The target is a class E sortase from Actinomycetota, possibly a single domain of the full protein.

Target sequence: MRARAEAGEPLGRVRMPTIGVSTVFVEGTDTDSLRSGPGHYPGTPLPGARGTVAIAGHRTTYGAPFRKLDRLRRGHRVQVETSYGRFTYTVERIQIVAPTALWVTRRVGHDRLVLTACHPLYSAAQRIVVFARLTGSKPR

Starting minibinder sequence: QKVTEADLYRLEDLQNSLQESKDPKERRSYAKQIKSLLNFFLANHDSSELFEADDFEALQKARARIEKEIAAIEKELQ

This is the structural model for those sequences.
Amino acid sequence: MRARAEAGEPLGRVRMPTIGVSTVFVEGTDTDSLRSGPGHYPGTPLPGARGTVAIAGHRTTYGAPFRKLDRLRRGHRVQVETSYGRFTYTVERIQIVAPTALWVTRRVGHDRLVLTACHPLYSAAQRIVVFARLTGSKPR
Amino acid sequence: QKVTEADLYRLEDLQNSLQESKDPKERRSYAKQIKSLLNFFLANHDSSELFEADDFEALQKARARIEKEIAAIEKELQ
């Protein structure tokens, strides 16, 4: 289905209507990629695939695409549109973790999207993590 | 004086450097620079276009957190 994406390559659009987000996201979580928008974690599946997909974004810089991530609640929708389909994830929980919490991207017993950002505002002391289950899929 | 986007980028760079450093003397230097920059943001909050209504409280909390980090680092250096 998908060729390997290069760092910084636009992959699609992420929308979170409840918090007013609609922005292009890119491959990669390196510094340069994240200046362009939210970035897909290399090594995790692409949106819509089985497993845990992860996307990071800035809270206060470069357009602050994830500034209001802490406003999401259980039941809110995260919509991801790519060249190969549209996928809806439904938020199940939000959690504050240490920056080194690698377990957030582990495969679990369902397909999900994990959104990450620094927490709290103006700090890198922790990460805010949103866990959302795949609840809608319209592949091309 | 007005806070600019470059000042926000500087804050982020300092926080990344602090997170990556394992040398307590380097960590102290980064943390003190973070505090200084947050004081500058707080002093210029009202005159800067970059901040939203609730950013003042967020900046105060960030300053309190970095002050605790500095104290912890200095205790480590004793």
């Amino acid at each position: 289905m998908r060729a390997r994406a290069e760092a910084g390559e636009p992959l699609g659009r992420v929308r979170m209507p409840t918090i007013g987000v609609s922005t292009v996201f890119v491959e990669g979580t390196d510094t340069d990629s994240l200046r362009s928008g939210p970035g897909h974690y290399p090594g995790t599946p692409l949106p819509g695939a089985r497993g845990t997909v992860a996307i990071a974004g800035h809270r206060t810089t470069y357009g602050a695409p994830f500034r209001k991530l802490d406003r999401l609640r259980r039941g809110h929708r995260v919509q991801v549109e790519t060249s190969y389909g549209r996928f809806t994830y439904t938020v199940e929980r939000i959690q504050i973790v240490a920056p080194t919490a690698l377990w957030v991207t582990r495969r679990v017993g369902h397909d999900r999207l994990v959104l990450t950002a620094c927490h709290p505002l103006y700090s890198a002391a922790q990460r805010i993590v949103v866990f959302a289950r795949l609840t809608g899929s319209k592949p091309r | 004086q007005k806070v600019t986007e470059a000042d926000l980028y500087r804050l982020e760079d300092l926080q990344n450097s602090l997170q990556e450093s394992k040398d307590p003397k380097e960590r102290r230097s980064y943390a003190k620079q973070i505090k200084s920059l947050l004081n500058f943001f707080l002093a210029n909050h009202d005159s800067s276009e970059l901040f939203e209504a609730d950013d003042f409280e967020a900046l105060q909390k960030a300053r309190a957190r970095i002050e605790k980090e500095i104290a912890a680092i200095e205790k480590e250096l004793q």

All structures here were modeled, so every effect on binding is a prediction rather than a measurement.

## Trial 1: D55Q

Asp55, in the binder's third helix, formed a salt bridge with target Arg67, and both hydrogen-bonded to and rested against target Tyr122. With D55Q, the design came out behind the starting one in the prediction.

The mutant could not be placed reliably on the target. Glutamine can still form hydrogen bonds, but it is longer and uncharged, so aspartate's charge or short reach probably mattered. The starting sequence remained the working design.

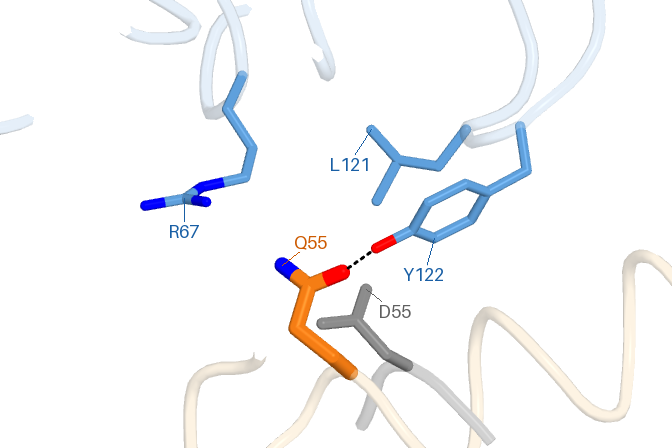
D55Q beside target Arg67, Leu121 and Tyr122, with the old side chain in gray, the new one in orange and target residues in blue. Only one of the repeated predictions is pictured each time, with dashes for its possible hydrogen bonds; a bond that most other predictions lack is treated as absent in the text.

## Trial 2: Y9I and E12T

Both mutations fell in the binder's first helix, where Tyr9 lay against target Thr61 and Tyr62, and Glu12 hydrogen-bonded to target His58 and Thr61. The pair came out about level in the prediction and was not kept.

Ile9 retained contact with Tyr62, while Thr12 only grazed Thr61. Elsewhere, binder Glu5 gained a hydrogen bond to the backbone of Tyr62, which may have offset the losses.

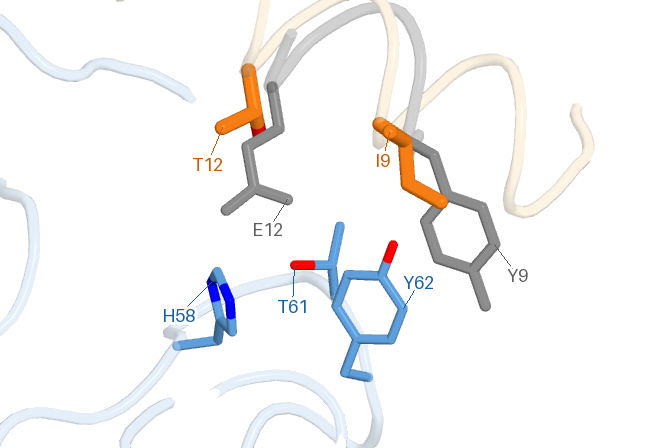
Y9I and E12T with target His58, Thr61 and Tyr62.

## Trial 3: L38F

Leu38, in the binder's second helix, only brushed target Tyr122. L38F made no real difference to the prediction, and the working design stayed as it was.

The larger Phe38 settled against Tyr122, but binder Phe51 lost its contact with that ring. One aromatic contact seems simply to have replaced another.

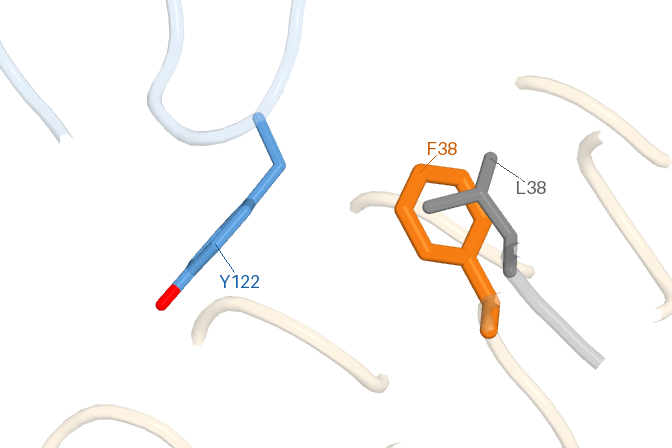
L38F next to target Tyr122.

## Trial 4: Q15L

Gln15, in the binder's first helix, made a hydrogen bond to the backbone of target Tyr122. The Q15L mutant came out ahead in the prediction and became the working design.

Leu15 nestled against target Tyr122 and Ser123, while binder Phe51 lost contact with Tyr122. A hydrogen bond near the surface competes with water and often contributes little, so covering this loop with a nonpolar side chain was plausibly worth more.

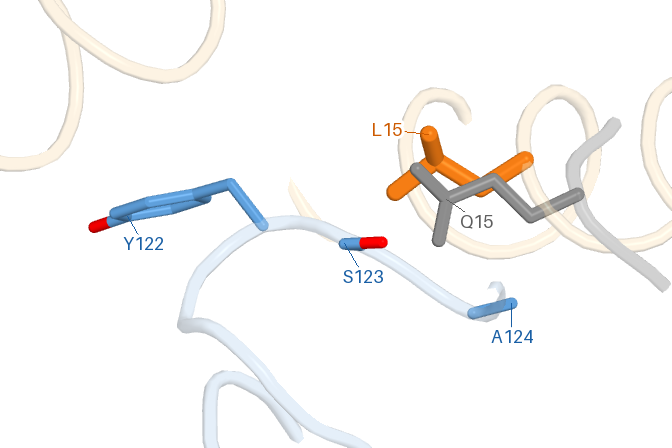
Q15L with target Tyr122, Ser123 and Ala124.

## Trial 5: L8P and R65G

Leu8, in the binder's first helix, lightly touched target Thr60, Thr61 and Tyr122, while Arg65, in the third, hydrogen-bonded to the backbone of target Leu121. Together the mutations put the design far behind in the prediction, and both were discarded.

No dependable binding arrangement emerged. Proline interrupts a helix's backbone hydrogen bonds, and glycine both loosens a helix and lacks a side chain to reach the target. Either could have done the damage.

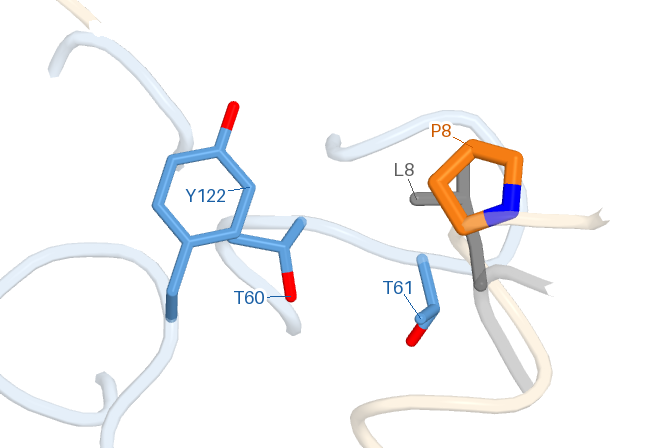
L8P with target Thr60, Thr61 and Tyr122.

## Trial 6: D55M

In the working design, binder Asp55 still had its salt bridge to target Arg67 and its hydrogen bond to target Tyr122. D55M came out far behind in the prediction and was dropped.

The binder's position again became uncertain. Methionine cannot pair with a charge and is a poor hydrogen-bond partner. Taken with the glutamine result, this suggested that the site favors a short, acidic side chain.

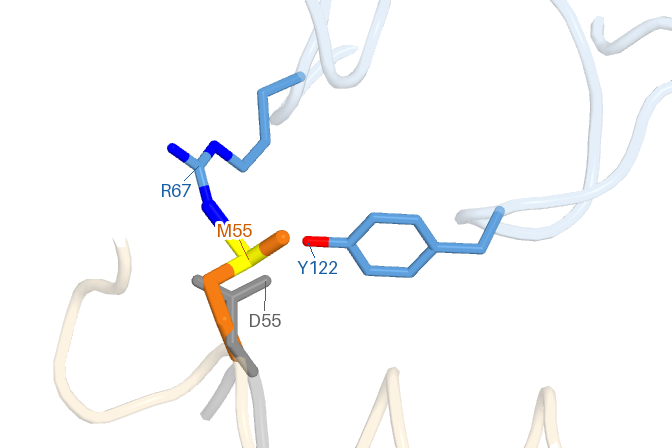
D55M between target Arg67 and Tyr122.

## Trial 7: Q19L

Gln19, further along the binder's first helix, rested against target Ala124. The prediction put Q19L roughly even with the working design, so glutamine stayed.

Leu19 leaned on target Pro99 instead. Exchanging one small nonpolar contact for another apparently offered nothing extra.

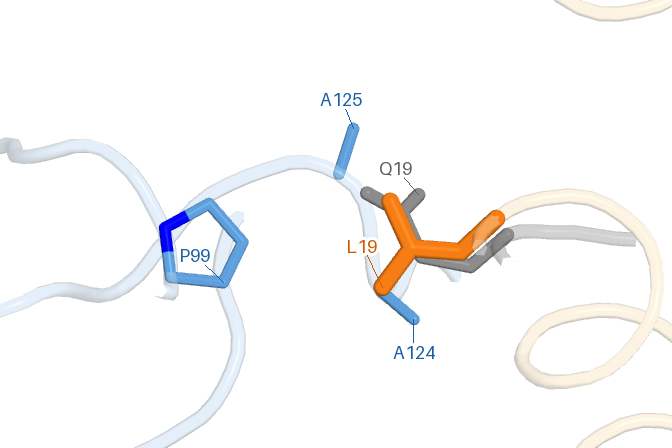
Q19L near target Pro99, Ala124 and Ala125.

## Trial 8: R65Y

This mutation replaced binder Arg65, the hydrogen-bond partner of the target's Leu121 backbone. In the prediction, R65Y came out behind, and it was not carried forward.

Tyr65 lay against target Pro120, Ala125 and Gln126, and hydrogen-bonded to Gln126. Binder Phe51 and Ala62 gained contact with target Tyr122, but binder Leu15 lost it. The new contacts probably failed to repay the loss of the backbone hydrogen bond and of leucine's fit, a reminder that touching more of the target need not help.

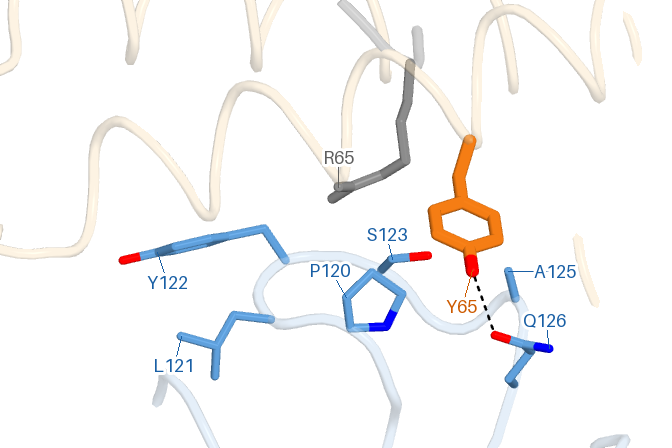
R65Y with target Pro120, Leu121, Tyr122, Ser123, Ala125 and Gln126.

## Trial 9: L8K

Binder Leu8 made only glancing contact with target Thr60, Thr61 and Tyr122. L8K moved the design ahead in the prediction and joined Q15L in the working design.

Lys8 formed a hydrogen bond to the backbone of Thr60. Lysine is long enough to offer its amino group to a loop carbonyl and, unlike proline, sits comfortably in a helix. It likely turned a loose contact into a specific one.

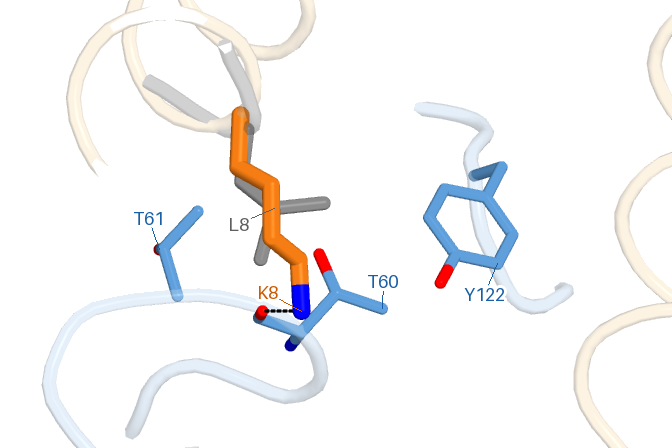
L8K with target Thr60, Thr61 and Tyr122.

## Trial 10: Q19E

Binder Gln19 now lay against both Ala124 and Ala125 of the target. Q19E left the prediction essentially unchanged and was set aside.

Glu19 touched the same alanines. Glutamate is nearly the same shape as glutamine, and its charge found no direct partner, which may explain the tie.

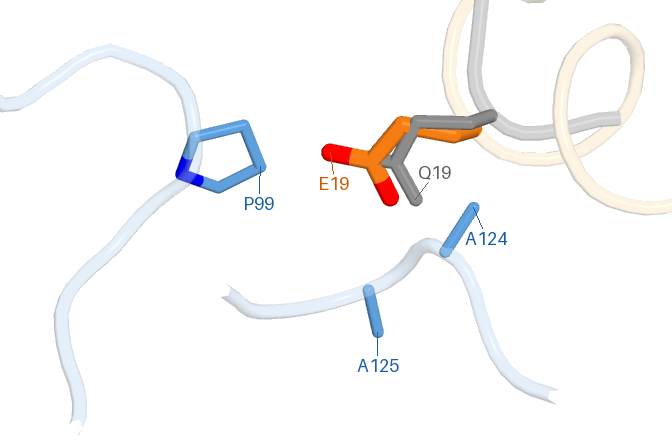
Q19E near target Pro99, Ala124 and Ala125.

## Trial 11: N16F

Asn16, in the binder's first helix, just skimmed target Ala124. With N16F, the design came out neither ahead nor behind in the prediction, and the working design kept asparagine.

Phe16 reached target Cys118, on a strand, and sat against Ala124. Those side chains are reasonable neighbors for an aromatic ring, so the contacts do not explain the lack of gain.

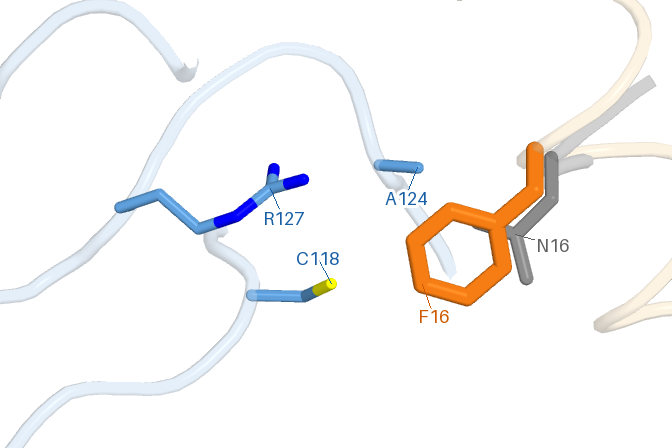
N16F with target Cys118, Ala124 and Arg127.

## Trial 12: N16F and Q19E

This trial combined the previous two mutations, replacing binder Asn16, which skimmed target Ala124, and binder Gln19, which lay against target Ala124 and Ala125. The double mutant came out ahead in the prediction, and both mutations entered the working design.

As in the single mutants, Phe16 contacted Cys118 and Ala124, and Glu19 contacted the alanines. No new interaction accounted for the gain. Two small benefits, about a helical turn apart, may have added up to a noticeable one, so the credit belongs to the pair.

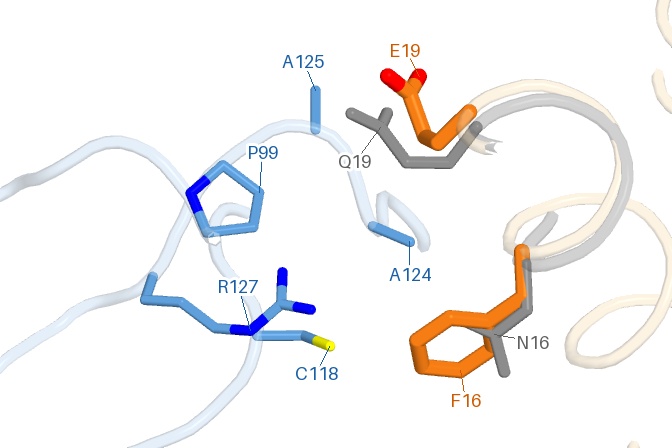
N16F and Q19E with target Pro99, Cys118, Ala124, Ala125 and Arg127.

## Trial 13: Y9W and L15R

Binder Tyr9 rested on target Thr61 and Tyr62, and binder Leu15 on target Tyr122 and Ser123. Changing both left the design far behind in the prediction, and neither mutation was kept.

The modeling gave no trustworthy placement of the binder. Arginine put a long, charged side chain where leucine had outperformed glutamine, and tryptophan added bulk where tyrosine and isoleucine had been accommodated. Either might have disrupted the fit, but their effects could not be separated.

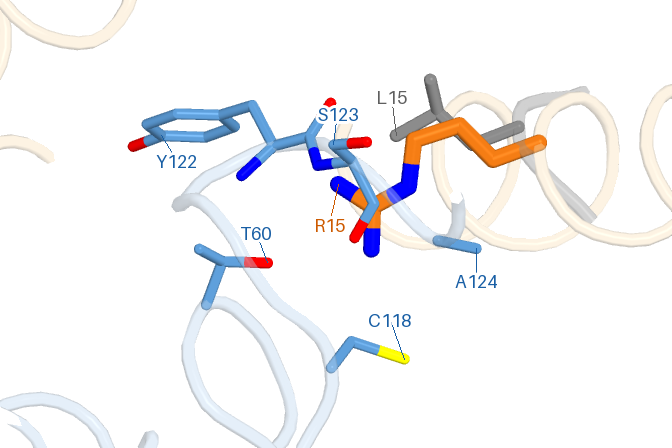
L15R with target Thr60, Cys118, Tyr122, Ser123 and Ala124.

## Trial 14: D46E

Asp46, in the binder's second helix, had no consistent contact with the target. D46E came out about even in the prediction and was not adopted.

Glu46 also stayed clear of the target. Lengthening a side chain away from the interface while keeping its charge would be expected to do little.

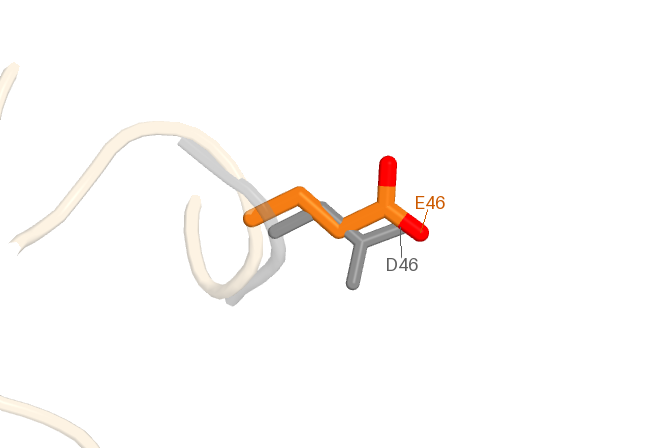
D46E, with no target residue close enough to be drawn.

## Trial 15: H45F

The neighboring binder residue, His45, likewise made no lasting contact with the target. The prediction showed no appreciable change for H45F, so histidine remained.

Phe45 found no partner on the target either. A more hydrophobic ring presumably had nothing there to cover.

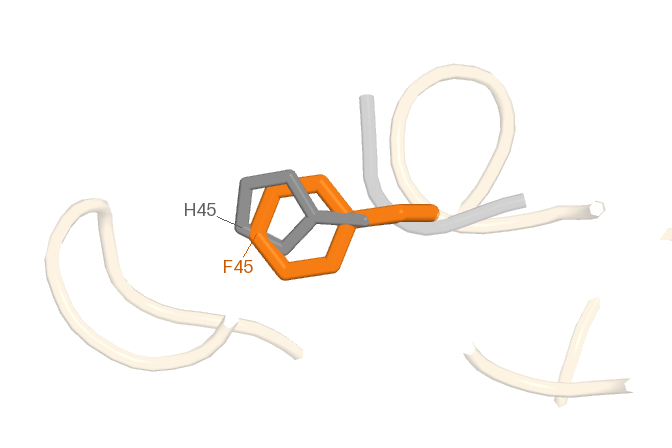
H45F, with no target residue near enough to show.

## Trial 16: E19R

Binder Glu19 lay against target Ala124 and Ala125. Reversing its charge with E19R put the design behind in the prediction, and glutamate was retained.

Arg19 touched target Pro99 and Ala124 and added a hydrogen bond to the Ala124 backbone, though it left Ala125. These contacts do not readily explain the setback. Glutamine, leucine and glutamate had performed alike before Phe16 arrived, but alongside it glutamate beat both glutamine and arginine, hinting at a preference for negative charge in that setting.

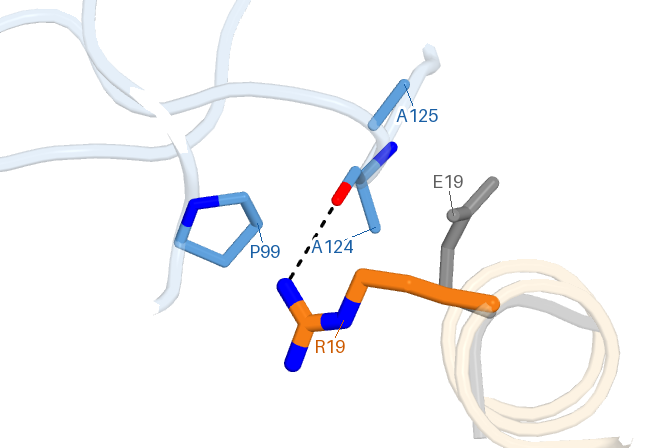
E19R near target Pro99, Ala124 and Ala125.

## What the predictions favor

The best design was the one from trial 12, carrying L8K, Q15L, N16F and Q19E, all in the first helix. It came out far ahead of the starting design in the prediction, with a confidently modeled interface.

Final sequence: QKVTEADKYRLEDLLFSLEESKDPKERRSYAKQIKSLLNFFLANHDSSELFEADDFEALQKARARIEKEIAAIEKELQ

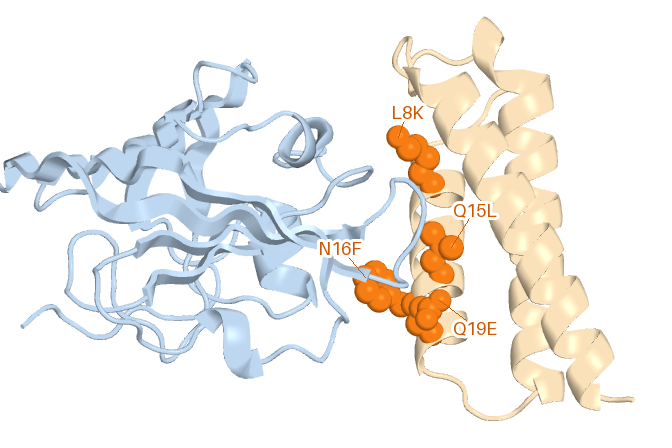
The whole final complex, with the target in pale blue, the binder in pale orange and the side chains that differ from the start as orange spheres.

The predictions favor a binder that surrounds target Tyr122 with nonpolar side chains, here Leu11, Leu15, Ala58 and Leu59, and sets a short acid, Asp55, between that tyrosine and target Arg67. Binder Glu52 and Asp54 add salt bridges to Arg67, and Asp54 also pairs with target Arg71, although these binder positions were never varied.

Around this center, the predictions favor long hydrogen-bond donors that reach loop backbone: binder Lys8 for target Thr60, and binder Arg65 for target Leu121. An aromatic ring at binder position 16, over target Cys118 and Ala124, helped when paired with glutamate at 19. Binder Tyr9 and Glu12 hold the target loop from His58 to Tyr62, but tolerated a joint change to smaller residues.

The changes to avoid, as modeled, are removing the acid at binder position 55, placing tyrosine at 65 and placing arginine at 19. Proline at 8 with glycine at 65, and tryptophan at 9 with arginine at 15, were strongly disfavored as pairs. The changes tried at 38, 45 and 46 in the second helix offered no predicted benefit.